Designing a Minibinder for a Phage XkdN-like Protein

An exposed strand edge poses a particular chemical problem. Its backbone is already hydrogen bonded to water, so a binder must replace those bonds while accommodating the greasy and charged side chains nearby. The phage XkdN-like protein from Oscillospiraceae presented such an edge, flanked by helices.

Target sequence: MNLTEMLLASDISEFSMPERELEIKRLSNLYRHPFVITFRAIRPDEEEEIQRDCMTITKDGVDLDSSRMKYSTAAKCILSPDIRNKELQKKFNAENHMELLKKMFLIGEVSAVYDQIQELSGYGKDKVEEIKNL

Starting minibinder, 82 residues: GRVRIEAQLTRKPDGITKFRAKKVDLDAPIVLDPDDPNVAFFEIDDDGTVTVVAAKGGKETAEQRRFLTQNPALRAAVAAQQ

Co-folded model of the target and the binder:
């Protein structure tokens, strides 16, 4: 069976985006329970939009707001906790989900989540293997 | 074809990092400030492979390489520059 026939035979509902969990130790200690966030890989159209929103093209080059990119990526891909929940935002005195994200997590925690999202999204040497030697 | 990039990191007092990438001529001499770890030069092949050409800083260079490797829209925009 060739790859096209294999794909045609597959159940498309099984092509969900990969998901992963990460424990935030600081919050686990605070609540005395495992604080485990769940997140998914970023979709190509989402990534493209975020990169465009974080880029500024000038005569002197292309600027990337790397902090904004990390926060935007985490905000898009975090599945639990639900940072878009209005009652949760109100509890933290946050006007929106981005402000809530910044109030709940340390920058290093967001950066770690971002790195995991990138790995989950297929970036990295071990995600694609070349069959022939280069 | 191959594109050469001058990359620069700028760190603000609030901890926010700004990354700039500028297309440079392949024939131009590279002038690297030995005291500035925030500037590095890379080349990008047609398949998106990013190679360090000249660099001073270890972690700064690694961060710049990650930004270039992990952001195809950034690579495309820089390659399109005059």

The structures described here were computed, and each outcome reflects a prediction about the interface, not a measured affinity.

At the outset, the binder's second strand paired with the target's Val62 and Leu64, while its two helices covered the neighboring surface. Each step mutated the working design, the best found up to then, and was compared with it.

Step 1 changed Lys18 to Arg and Arg20 to Tyr in the binder's second strand. Lys18 had only grazed the target's Leu64, whereas Arg20 formed a salt bridge with its Asp63. Predicted affinity fell sharply, and the pair was discarded. No reliable complex emerged. Losing the salt bridge was a plausible cause, but this step could not separate the two mutations.

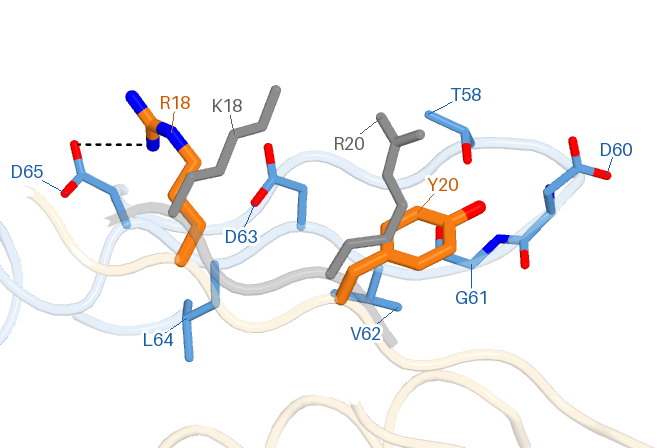
Lys18 to Arg and Arg20 to Tyr near the target's Asp63, Leu64 and Asp65, with old side chains gray, new ones orange and target residues blue. In every panel, a dashed line is a polar contact in that particular model; the text goes by what most predictions agree on, which may be fewer bonds.

Step 2 changed Phe19 to Leu in the same strand. The phenylalanine had paired its backbone with the target's Leu64 and also rested against that residue. Predicted affinity increased, and this became the working design. Leucine kept the backbone pairing without the packing, while the binder's Thr17 gained hydrogen bonds to the target's Ser67 and its Phe67 reached the target's Lys70. The smaller side chain may have let the strands settle together.

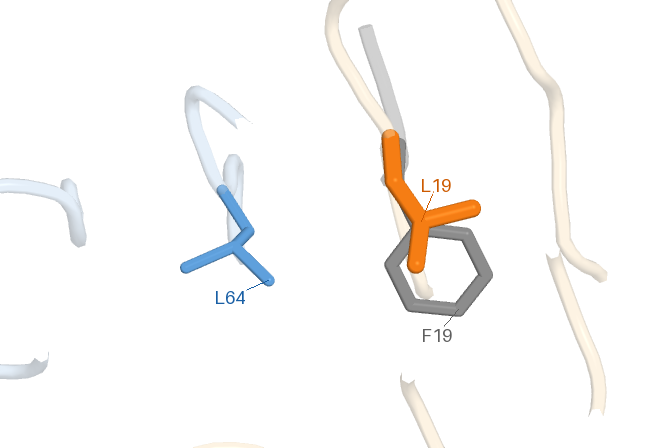
Phe19 to Leu beside the target's Leu64.

Step 3 changed Ile5 to Val in the binder's first strand, where isoleucine made no lasting contact with the target. The mutation was predicted to be tolerated, but was not adopted. Valine, another branched residue suited to strands, also stayed clear of the target.

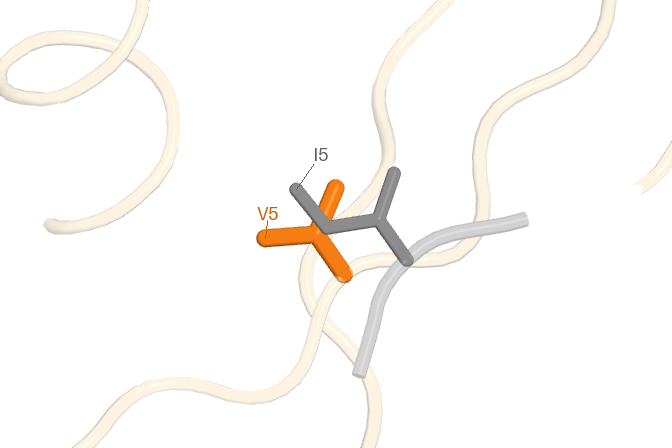
Ile5 to Val, with no target residue close enough to draw.

In step 4, Lys12 to Arg altered another first-strand residue lying outside the interface. Predicted affinity held steady, so lysine stayed. Arginine preserved the charge and found no partner on the target.

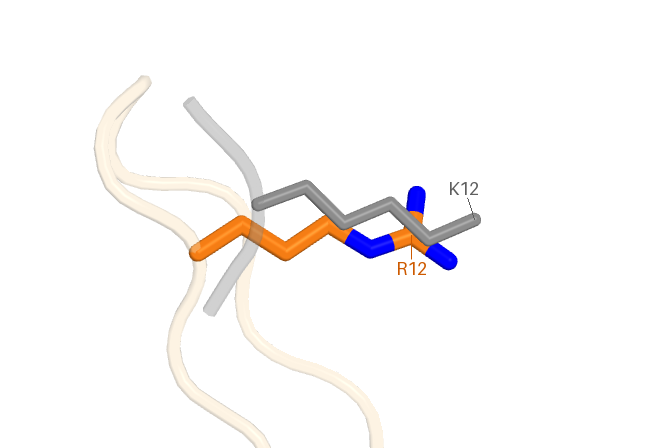
Lys12 to Arg, with no target residue within drawing range.

Step 5 changed Arg66 to Gln in the binder's first helix. The arginine formed a salt bridge with the target's Asp115 but lay near its positively charged Lys70. Predicted affinity was essentially unchanged, and arginine was retained. Glutamine hydrogen bonded to Asp115, perhaps giving up attraction and repulsion in similar measure.

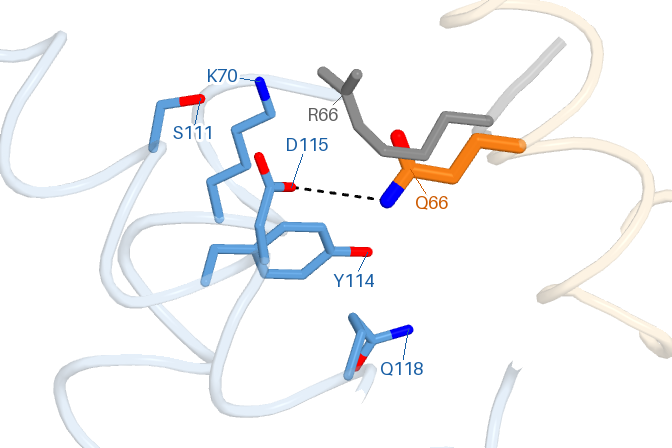
Arg66 to Gln near the target's Lys70, Tyr114 and Asp115.

Step 6 made Arg20 to Tyr alone, at the strand residue that lay against the target's Asp63 and paired with its charge. This was predicted to be severely damaging and was rejected. Again the binder could not be placed with confidence. Neutral tyrosine cannot form a salt bridge, which suggested that the charge pair mattered and that its loss could have sufficed to explain step 1.

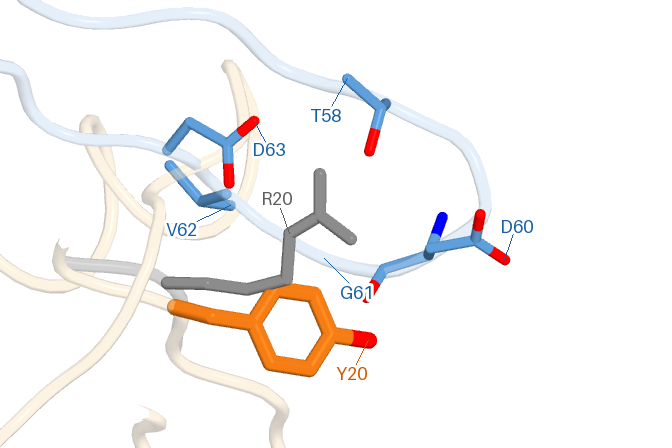
Arg20 to Tyr near the target's Asp63, with the variant laid onto the earlier design's pose.

Step 7 combined Thr17 to Val, in the second strand, with Arg66 to His. Thr17 bonded to the target's Ser66 and Ser67 through its backbone, and to Ser67 through its hydroxyl, while Arg66 paired with Asp115. The combination was predicted to be tolerated, leaving the working design as it was. Valine kept the backbone bonds, and histidine hydrogen bonded to the target's Tyr114 and leaned on Tyr114 and Gln118. The binder's Gln70 switched hydrogen-bond partners, and its Asn71 lost a bond to the target's Gln51. These gains and losses may have canceled.

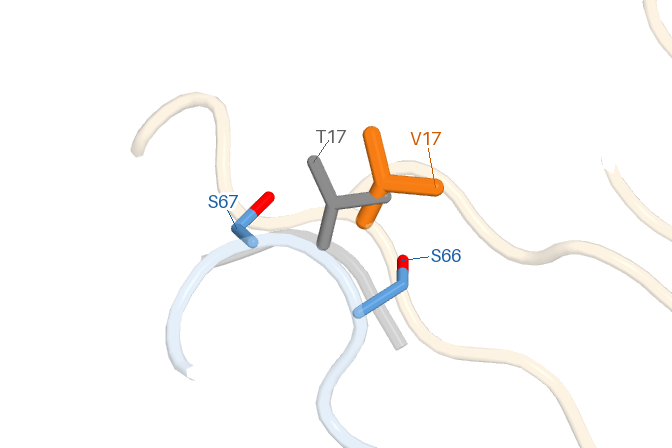
Thr17 to Val beside the target's Ser66 and Ser67.

Step 8 changed Pro13 to Lys in a binder loop with no steady hold on the target. Predicted affinity neither rose nor fell appreciably, and proline remained. Lysine made no lasting contact either, so its charge apparently had little to act on.

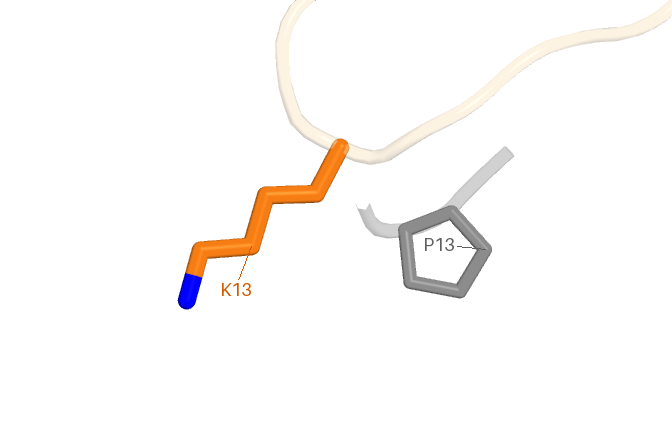
Pro13 to Lys, with the old binder laid onto the new pose and no target residue near enough to draw.

In step 9, Gln70 to Arg replaced a first-helix residue that lay against the target's Gln118 and Tyr123 and hydrogen bonded to both. Predicted affinity stayed about level, and the mutation was set aside. Arginine kept the packing and the backbone hydrogen bond with Tyr123, but exchanged the bond to Gln118 for one with Gln51. Its long stem presumably covered much the same surface.

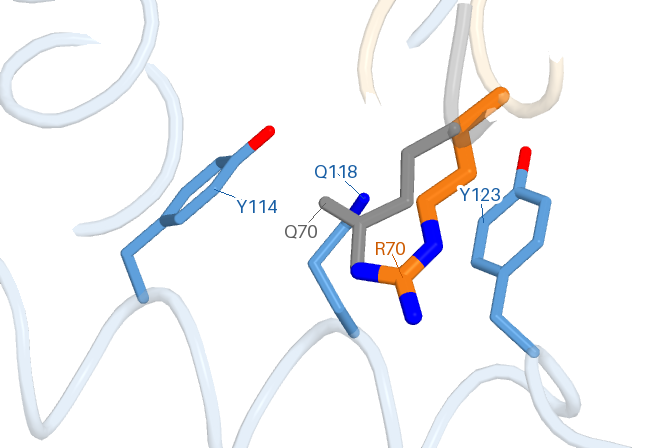
Gln70 to Arg among the target's Tyr114, Gln118 and Tyr123.

Step 10 paired Ile5 to Val, away from the interface, with Phe67 to Leu in the first helix. The phenylalanine had touched the target's Leu64, Ser66, Met69, Lys70 and Tyr114. The pair was predicted to be advantageous, and both mutations entered the working design. Leucine packed only against Ser66, and the binder's Ala77 lost contact with the target's Met55. Since Ile5 to Val alone had been neutral, leucine probably supplied the gain. The reduced contacts did not explain it, although the ring may have been crowded.

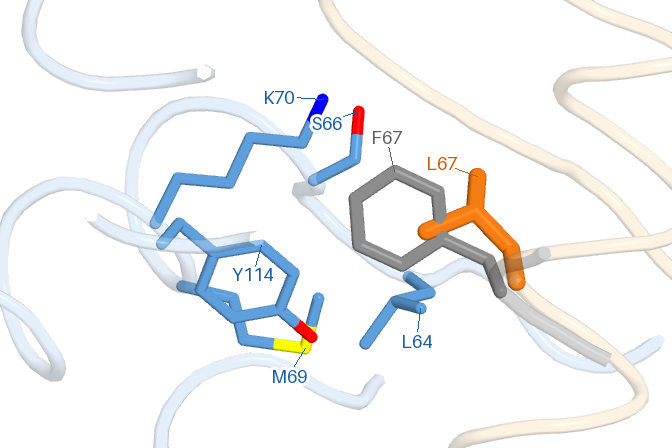
Phe67 to Leu near the target's Leu64, Ser66, Met69, Lys70 and Tyr114.

Step 11 changed Asn71 to Gly and Pro72 to Gly, where the binder turned into its second helix. Asn71 hydrogen bonded to the target's Gln51 and packed against Gln51 and Met69, while Pro72 only brushed Gln51 and Tyr123. Predicted affinity dropped steeply, and neither mutation was kept. The modelled complex became uncertain. Adjacent glycines remove side chains and loosen the backbone, and either effect could have been responsible.

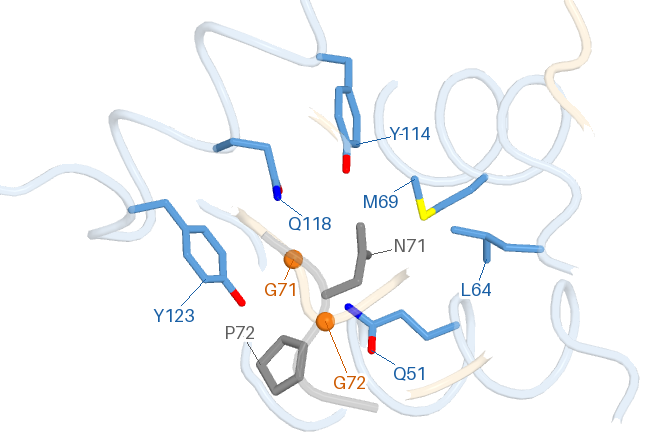
Asn71 to Gly and Pro72 to Gly near the target's Gln51, Met69 and Tyr123, with the variant laid onto the earlier design's pose.

Step 12 changed Leu19 to Glu at the strand position whose backbone paired with the target's Leu64. Predicted affinity decreased, so leucine stayed. The pairing survived, which pointed to the side chain: a carboxylate beside a hydrophobic residue would likely be costly to strip of water.

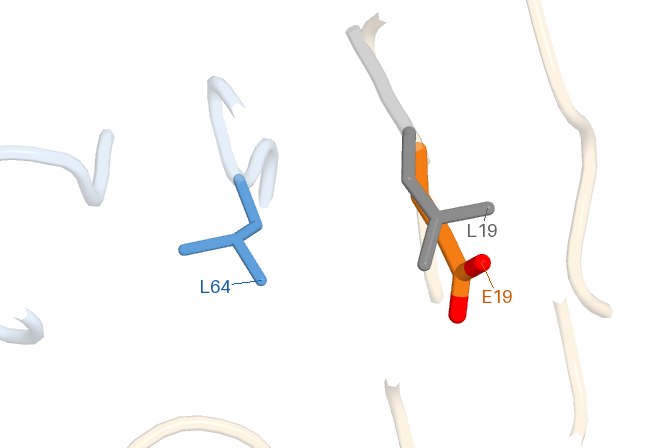
Leu19 to Glu beside the target's Leu64.

Step 13 combined Lys18 to Gln with Leu19 to Arg. Lys18 now rested against the target's Asp65, and Leu19 was paired with Leu64. A large fall in predicted affinity ruled the variant out. Glutamine lay against Asp63, and arginine kept the pairing while bonding to the target's Ser66, but the binder's Leu67, Asn71 and Ala73 each lost contacts. Removing a positive charge near the aspartates or adding one near Leu64 might have been to blame.

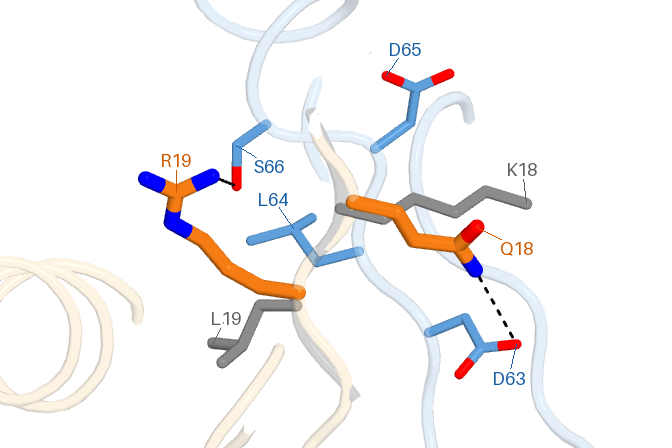
Lys18 to Gln and Leu19 to Arg along the target's Asp63, Leu64, Asp65 and Ser66.

Step 14 made Lys18 to Arg together with Gln70 to Lys. The original lysine touched the target's Asp65, and the glutamine touched Gln118 and Tyr123, with a backbone hydrogen bond to the latter. The pair was predicted to be highly damaging and was dropped. No dependable binding arrangement was found. The earlier tolerance of arginine at binder position 70 cast some suspicion on Lys18 to Arg, but neither mutation was tested alone.

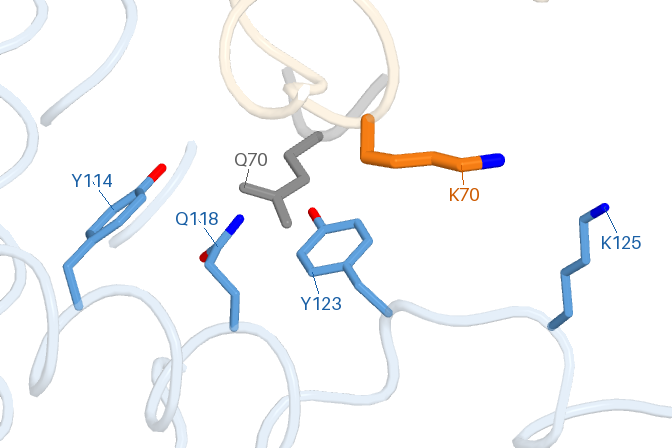
Gln70 to Lys near the target's Tyr114, Gln118, Tyr123 and Lys125.

Step 15 changed Gln70 to Leu, again replacing the residue that met the target's Gln118 and Tyr123. Predicted affinity rose, and leucine joined the working design. It packed against Asp115 and Gln118 and made a backbone hydrogen bond with Gln118, while the binder's Asn71 and Ala73 lost their bonds to the target's Gln51. Leucine favors helices and can cover the carbon portions of polar side chains, which may have outweighed those losses.

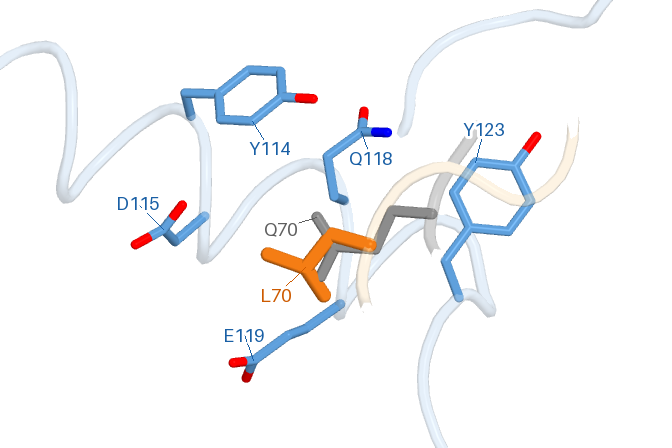
Gln70 to Leu near the target's Asp115, Gln118 and Tyr123.

In step 16, Ala21 to Lys altered the strand residue whose backbone paired with the target's Val62. Predicted affinity decreased greatly, and alanine was retained. The variant had no trustworthy pose. A long, charged side chain probably fitted poorly where the binder's second helix also closed over Val62.

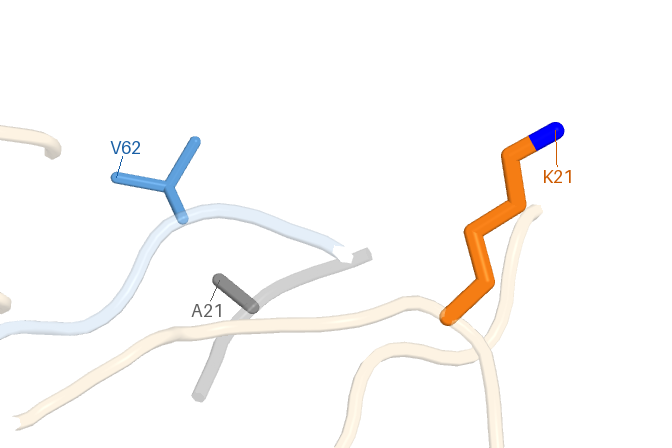
Ala21 to Lys beside the target's Val62, with the variant laid onto the earlier design's pose.

Step 17 combined Thr17 to Ser with Leu70 to Val. Thr17 made backbone bonds to the target's Ser66 and Ser67, and Leu70 covered Asp115 and Gln118. Predicted affinity fell, and the working design stood. Serine preserved the backbone bonds, while valine kept Gln118 but touched Tyr114 in place of Asp115. Serine suits strands less well than threonine, and valine suits helices less well than leucine, so either could have contributed.

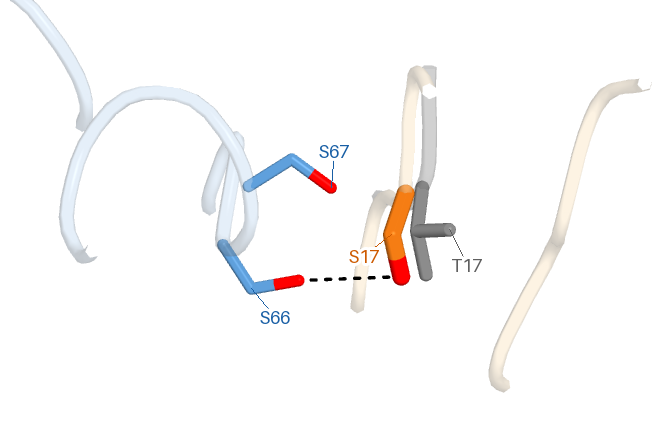
Thr17 to Ser beside the target's Ser66 and Ser67.

Step 18 changed Lys18 to Leu, at a strand residue now only skimming the target's Leu64 and Ser66. The mutation was predicted to be strongly damaging and was not kept. Leucine made no steady contact, the binder shifted, and its Gln81 lost a hydrogen bond to the backbone of the target's Gly61. Lysine's faint contacts did not explain so large an effect. Attraction to the nearby aspartates might, though it would not account for arginine, tried here only alongside other mutations.

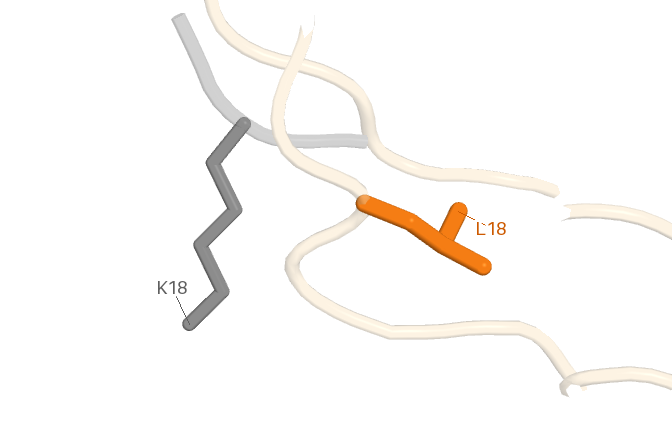
Lys18 to Leu, with the old binder laid onto the new pose and no target residue close enough to draw.

Step 19 changed Val78 to Tyr in the second helix, where valine sat against the target's Val62. Predicted affinity fell substantially, so valine remained. Tyrosine scarcely reached Val62, the binder's Gln81 lost its contact there, and its Thr17 lost backbone pairing with the target's Ser67. The ring was probably too bulky for this close fit.

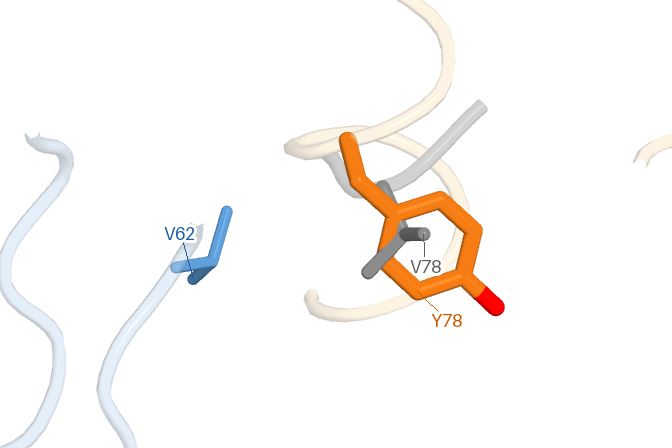
Val78 to Tyr beside the target's Val62.

The best design was that of step 15, carrying Ile5 to Val, Phe19 to Leu, Phe67 to Leu and Gln70 to Leu. Its interface was modelled with confidence, and its predicted affinity was far above that of the start.

Final sequence: GRVRVEAQLTRKPDGITKLRAKKVDLDAPIVLDPDDPNVAFFEIDDDGTVTVVAAKGGKETAEQRRLLTLNPALRAAVAAQQ

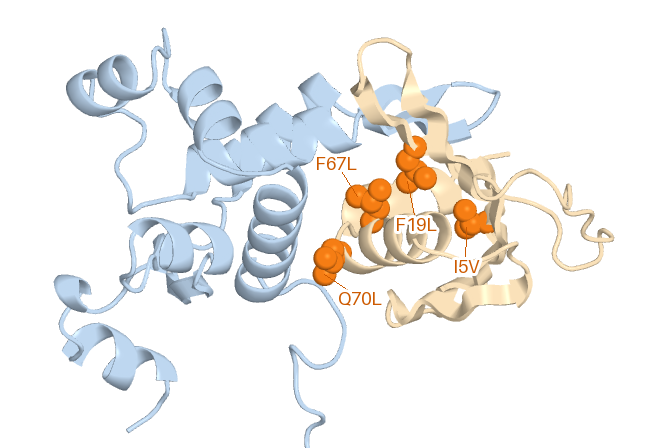
The final complex, with the target pale blue, the binder pale orange and side chains that differ from the start as orange spheres.

Against this target, the predictions favored a strand whose positions 17, 19 and 21 paired with the target's Ser66 and Ser67, Leu64 and Val62, respectively. That strand did best with leucine at 19, a small alanine at 21, lysine at 18, and arginine at 20 to meet Asp63. In the first helix, leucine was preferred at binder positions 67 and 70, facing the target's Ser66 and its Asp115 and Gln118, while the salt bridge from Arg66 appeared replaceable. The binder's Leu74, Ala77 and Val78 supplied a compact hydrophobic cover for the target's Met55, Ile57 and Val62. The predictions argued against charge at binder positions 19 and 21, aromatic bulk at 19, 67 and 78, replacing Lys18 or Arg20, and a pair of glycines at 71 and 72.